The target was a DUF86 domain-containing protein from Flavobacterium.

Target sequence: MSKSEIEYLRHIKQECEFILEHSKGLVEEAFYEDQVLKRAFTRCLEIIGEASKRVSLDFRLKYNSIPWKDMAGMRDKIIHHYEGVDYEIVWDTIQNRIPELDCQIELIIKEHK

Starting nanobody (VHH), numbered sequentially along the chain: EVQLLESGGGEVQPGGSLRLSCAASGFKVVLNTMSWYRQAPGKQREWVSVIKVDGSTEYAESVKGRFTISRDNAKNTLYLQMSSLRAEDTAVYYCAKEIQGMGIRLKNPEYYWGQGTLVTVKP

All structures and binding changes described here were predicted by computation, and none was measured.

The takeaway for p.Leu31Val + p.Gly101Trp was that predicted binding deteriorated sharply from the starting design. In the binder, CDR1 Leu31 had rested against target Tyr63, Gln104 and Leu107, and the backbone of CDR3 Gly101 had hydrogen-bonded to target Arg97. The variant could not be placed reliably on the target, so there were no new contacts to compare. Valine may have been too short or tryptophan too bulky, and neither edit was kept.

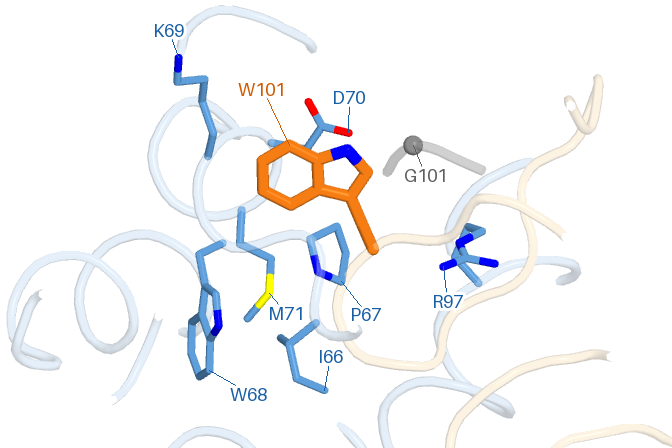
The p.Gly101Trp edit near target Pro67, Asp70 and Arg97, with the variant laid onto the earlier pose, the old side chain gray, the new one orange and target residues blue. Here and below, any dashes link polar atoms that lie close in one sampled model; the text counts only contacts that most of the models share.

The p.Asp54Ile + p.Met102Ile variant's predicted affinity decreased greatly, and the starting design stayed in place. Binder Met102, in CDR3, had nestled among target Pro67, Met71, Met74, Thr93, Arg97, Ile98 and Leu101. Isoleucine kept much of this but no longer reached Ile98 or Leu101, suggesting that a shorter, branched chain filled this largely hydrophobic pocket poorly. In CDR2, binder position 54 traded a glancing contact with target Cys103 for packing against Pro99, and that edit may also have contributed.

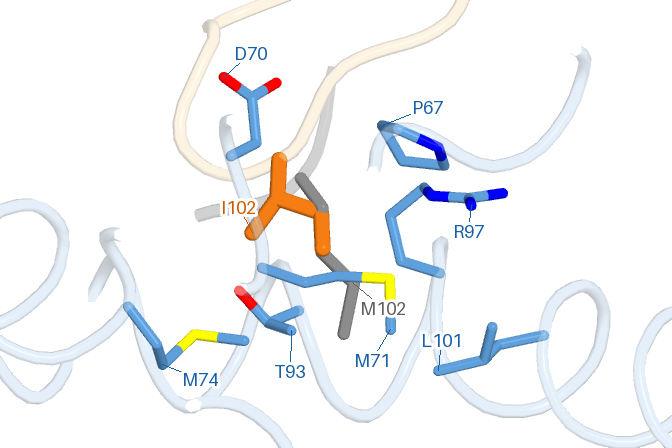
The p.Met102Ile edit among target Pro67, Met71, Met74 and Leu101.

The p.Gln100Met + p.Ile104Met change helped predicted binding, and both CDR3 edits were carried forward in the best design so far. Binder Gln100 had leaned on target Arg97, which Met100 only grazed. Binder Met104, like the isoleucine before it, brushed target Lys77, Ile89 and Asp92, and it added a light touch on Asp70. These faint contacts did not explain the gain, and neither edit could be credited alone.

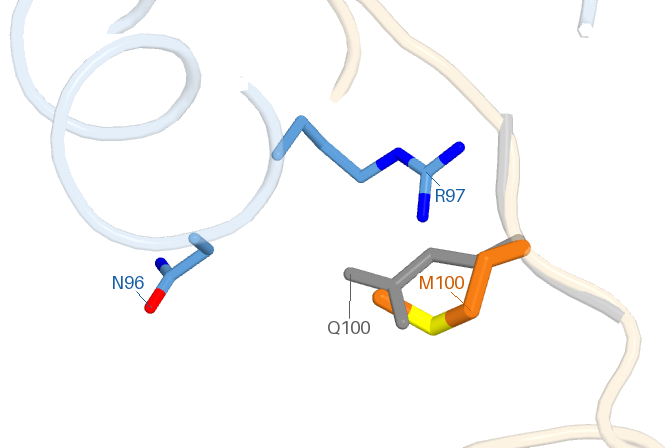
The p.Gln100Met edit beside target Asn96 and Arg97.

The effect of p.Thr33Tyr on modelled binding was strongly detrimental, and the edit was dropped. Binder Thr33, in CDR1, had hydrogen-bonded to Glu100 on a target helix. Tyrosine lay against that glutamate without forming the bond. Either the missing bond or the bulk of a rigid ring could have been responsible.

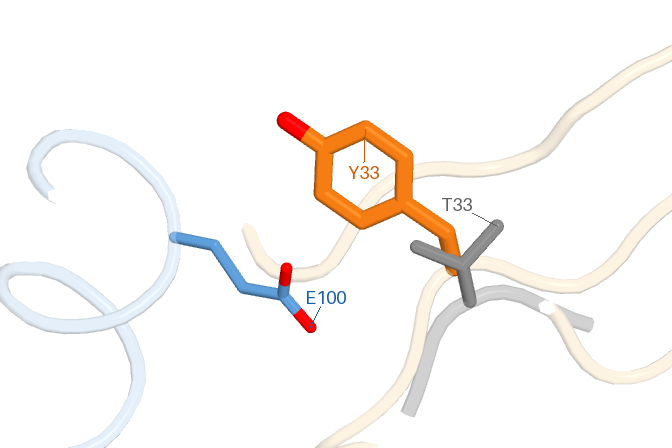
The p.Thr33Tyr edit next to target Glu100.

In the prediction, p.Thr33Lys likely left complex formation unaffected, and it was not adopted. Lysine also gave up the hydrogen bond to target Glu100, hardly meeting the glutamate despite its opposite charge. Since the bond could be lost at little cost, tyrosine's penalty more plausibly came from its ring, which could not bend aside as a lysine chain can.

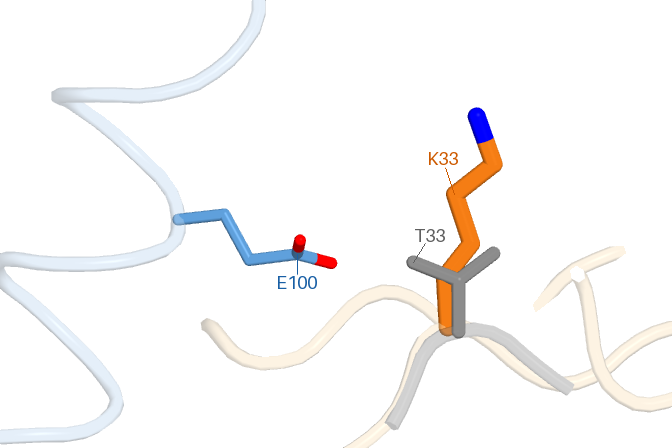
The p.Thr33Lys edit next to target Glu100.

For p.Gly103Ser, the takeaway was that computed binding held steady. Binder Gly103, in CDR3, had skimmed target Met74, Lys77, Ile89 and Thr93. Serine hydrogen-bonded to target Asp92, as did the backbone of binder Met104. Meanwhile, binder Met102 moved its backbone bond from target Asp70 to Thr93, gained packing against Asp70 and lost it against Thr93 and Leu101. Gains and losses appeared to cancel, and glycine stayed.

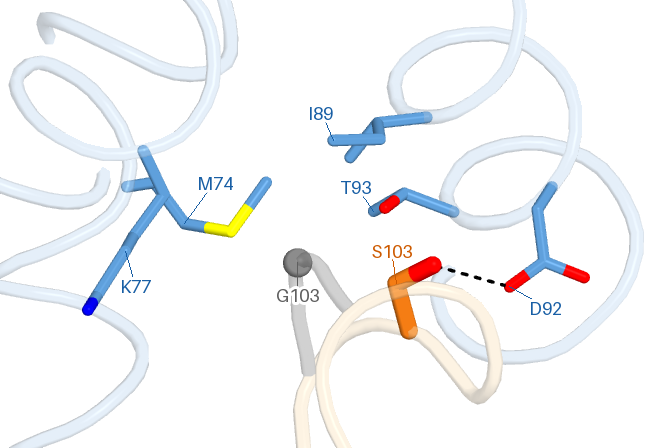
The p.Gly103Ser edit with target Met74, Lys77, Ile89, Asp92 and Thr93.

The p.Asn32Ser variant's predicted affinity increased, making it the best design so far. Asparagine and serine at this CDR1 position both hydrogen-bonded to Ser65 in a target loop. The new contact lay elsewhere, as binder Met100 now settled against target Leu101. The smaller side chain may have preserved the polar link while letting CDR3 sit closer to the target.

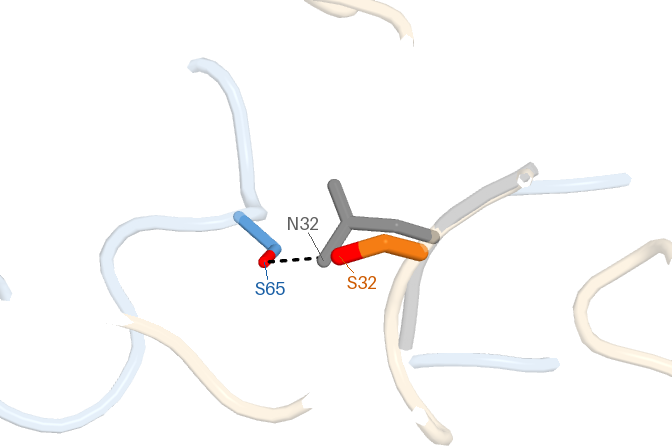
The p.Asn32Ser edit beside target Ser65.

The p.Gly26Asp change was neutral for predicted binding and was not kept. This CDR1 position hydrogen-bonded to target Asn64 through its backbone both before and after the edit. A main-chain bond needs no particular side chain, and the added carboxylate found no partner on the target.

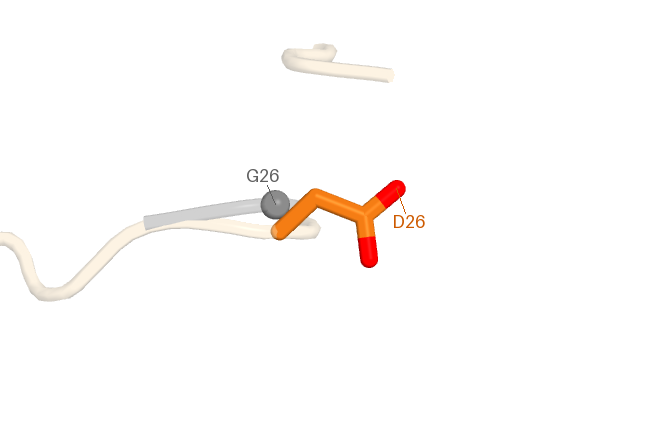
The p.Gly26Asp edit, with no target residue close enough to be drawn.

The effect of p.Phe27Leu + p.Met102Asn on computed binding was severely detrimental, and the pair was discarded. Binder position 27, in CDR1, only grazed target Asn64 and Ser65 with either side chain. Binder Asn102, however, lost all of methionine's pocket contacts and retained just a light touch on target Asp70. Binder Met100 also left target Leu101, and the salt bridge from binder Arg105 to target Glu88 broke. A short polar amide was probably a poor match for the hydrophobic pocket, although the edits were not tested separately.

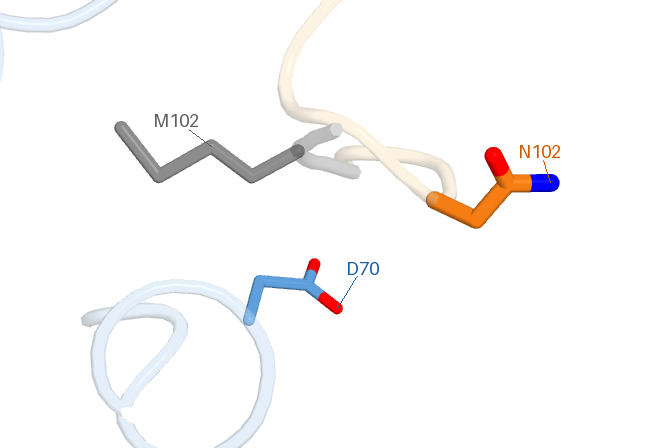
The p.Met102Asn edit near target Asp70, with the old binder laid onto the new pose.

As modelled, p.Leu106Val likely made little difference to complex formation, and leucine was retained. Binder Leu106, in CDR3, had made only marginal contact with target Asp92 and Arg97, and the shorter valine made no lasting contact at all. There seemed to be little to lose at this edge of the interface.

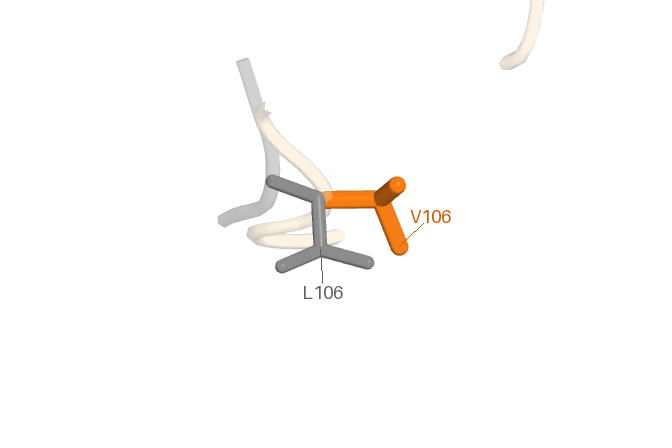
The p.Leu106Val edit, with no target residue near enough to appear.

The takeaway for p.Gly26His was that predicted binding stayed level, so the best design so far was unchanged. The binder's backbone hydrogen bond to target Asn64 persisted, and the imidazole ring added no contact. Glycine, aspartate and histidine had now behaved alike here, consistent with a position that engaged the target through its main chain.

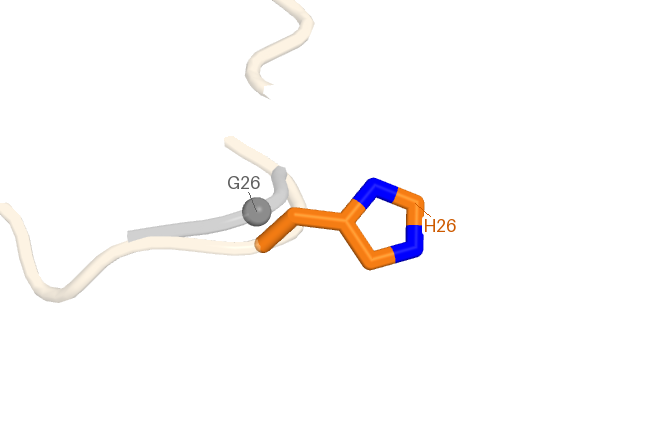
The p.Gly26His edit, with no target residue within drawing range.

The p.Met102Phe variant's modelled affinity decreased, and methionine stayed. Phenylalanine reached all the same target residues, including Ile98 and Leu101, kept the backbone bond to Asp70 and also pressed against that aspartate. The contacts alone therefore did not explain the decline. One possibility was that a flexible methionine followed the pocket's shape better than a flat, rigid ring.

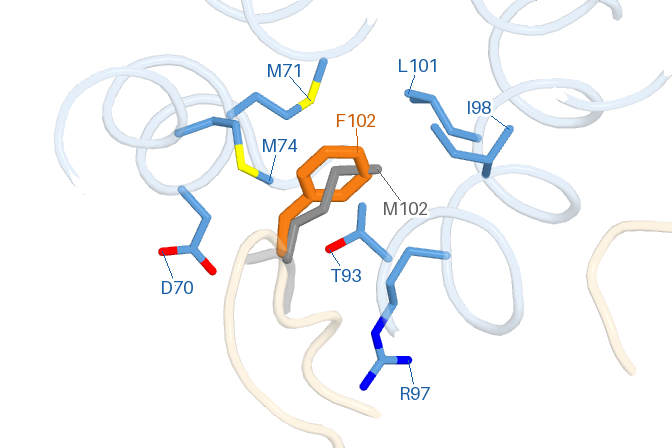
The p.Met102Phe edit among target Asp70, Met71, Met74, Ile98 and Leu101.

The p.Gly101Arg change helped computed binding and was carried into the best design so far. Binder Gly101 had offered only a backbone hydrogen bond to target Arg97. Arginine instead lay along target Asp70 and formed a salt bridge with it. This pairing apparently outweighed both the nearby positive charge of target Lys77 and the loss of packing between binder Met102 and target Thr93. It also showed that position 101 could accept a large residue, so size alone was unlikely to explain the earlier result with tryptophan.

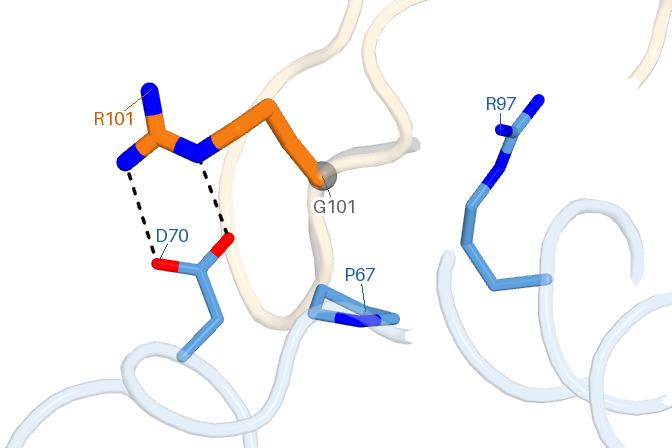
The p.Gly101Arg edit with target Pro67, Asp70 and Arg97.

The effect of p.Ser32Thr + p.Leu106Phe on predicted binding was neutral, and neither edit was kept. Binder Thr32 preserved a small hydroxyl side chain and the hydrogen bond to target Ser65. Binder position 106 exchanged a faint contact with target Arg97 for an equally faint one with Asp92. Binder Glu98 came near the like-charged target Glu100, with no evident net cost. The result fitted a conservative swap paired with a peripheral one.

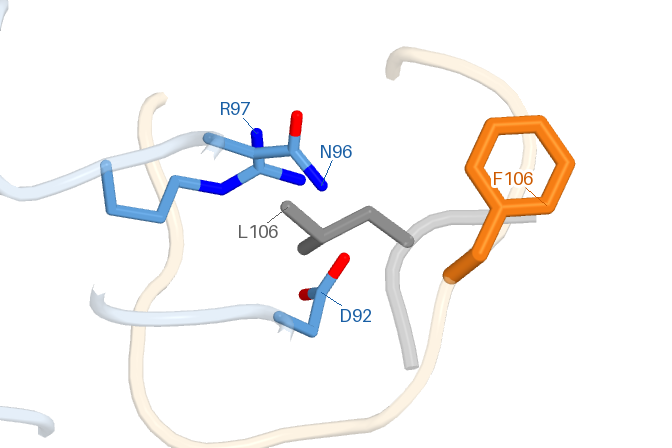
The p.Leu106Phe edit near target Asp92, Asn96 and Arg97.

The pair p.Val53Phe + p.Met100Tyr was predicted to disfavor complex formation strongly and was set aside. Binder Val53, in CDR2, had fitted against target Glu100, Cys103 and Gln104, whereas phenylalanine lost Gln104 and picked up Pro99. Binder Tyr100 kept methionine's contacts with target Pro67, Arg97, Glu100 and Leu101, adding hydrogen bonds to the backbone of Arg97 and Leu101. In CDR1, however, binder Lys28 and Leu31 both came away from target Tyr63, and Leu31 exchanged target Ile108 for Cys103. One or both rings may have pushed CDR1 out of position, at a cost the new bonds could not repay.

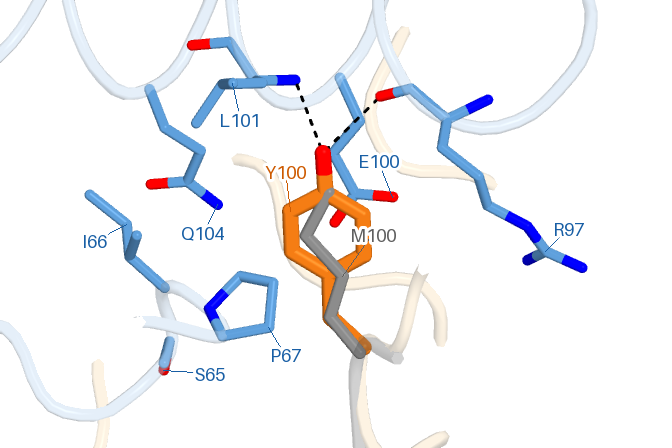
The p.Met100Tyr edit among target Pro67, Arg97, Glu100 and Leu101.

For p.Gly26His + p.Val53Arg, the takeaway was that modelled binding deteriorated greatly, and both edits were dropped. The pose shifted, with binder Arg53 leaving valine's patch to meet target Pro99 and hydrogen-bond to the backbone of Gln95. Binder His26 lost the bond to target Asn64, binder Lys28 and Leu31 moved from target Tyr63 to Cys103, and Lys28 lost its salt bridge with target Glu111. A new bond from binder Ser32 to target Glu100 did not make up for this. Because p.Gly26His alone had been neutral in an earlier design, the long, charged arginine was the likelier cause.

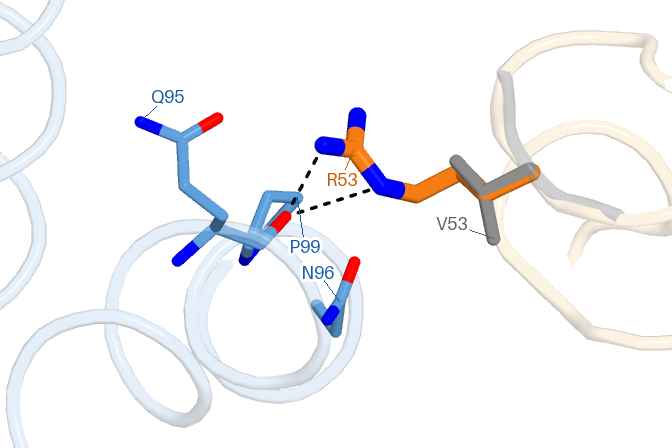
The p.Val53Arg edit near target Gln95, Asn96 and Pro99, with the old binder laid onto the new pose.

The p.Gly103Lys variant's predicted affinity decreased steeply, and glycine was retained. In the best design so far, the backbone of binder Gly103 had hydrogen-bonded to target Thr93, whereas lysine rested on target Ile89. Binder Met102 took up a backbone bond to target Thr93, packed against Asp70 and lost Leu101, much as it had with the tolerated serine. This time binder Arg101 also stopped packing against target Asp70 and moved away from Lys77. The loop seemingly had room for a small side chain at position 103, while a long, positive one disturbed its neighbors.

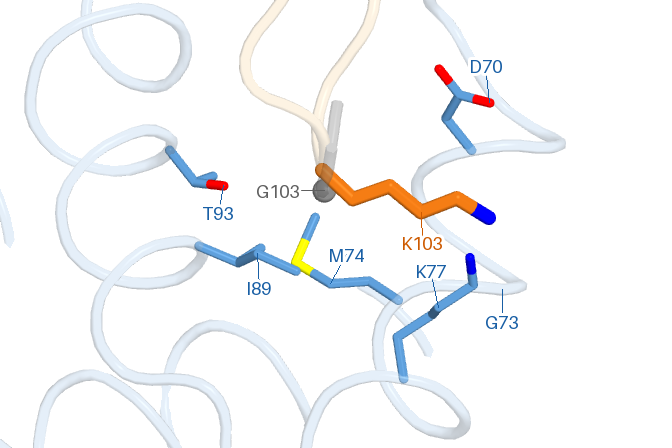
The p.Gly103Lys edit with target Asp70, Met74, Lys77, Ile89 and Thr93.

The best design overall carried p.Asn32Ser + p.Gln100Met + p.Gly101Arg + p.Ile104Met. Its predicted binding was far better than that of the starting design, and its interface was modelled with confidence.

Final sequence: EVQLLESGGGEVQPGGSLRLSCAASGFKVVLSTMSWYRQAPGKQREWVSVIKVDGSTEYAESVKGRFTISRDNAKNTLYLQMSSLRAEDTAVYYCAKEIMRMGMRLKNPEYYWGQGTLVTVKP

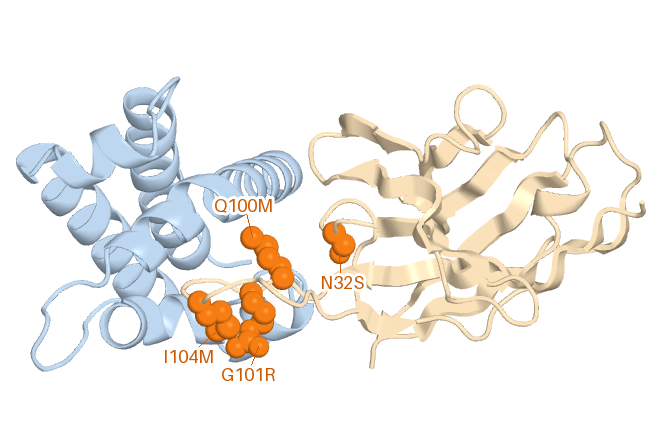
The whole final complex, with the target pale blue, the binder pale orange and the side chains that differ from the start shown as orange spheres.

Taken together, the predictions favored a binder anchored by CDR3 Met102, whose flexible hydrophobic chain sat among target Pro67, Met71, Met74, Arg97 and Leu101. Beside it they favored an arginine at binder position 101 to pair with target Asp70, and a small residue, glycine or serine, at 103. Binder Met100 extended the packing across target Pro67, Arg97, Glu100 and Leu101, although its benefit was never separated from that of binder Met104. Salt bridges from binder Glu98 to target Arg97 and from binder Arg105 to target Glu88 flanked this core, but neither residue was edited.

Outside CDR3, the favored pose placed binder Leu31 against target Tyr63, Gln104, Leu107 and Ile108, and paired binder Lys28 with target Glu111. It had a small hydroxyl residue at binder position 32 for target Ser65, and a compact valine at 53 against target Glu100, Cys103 and Gln104. Binder positions 26 and 106 tolerated substitution without gain. The predictions argued against phenylalanine at binder position 102, tyrosine at 33 and lysine at 103. Less certainly, because the evidence came from paired edits, they also disfavored isoleucine or asparagine at 102 and large residues at 53.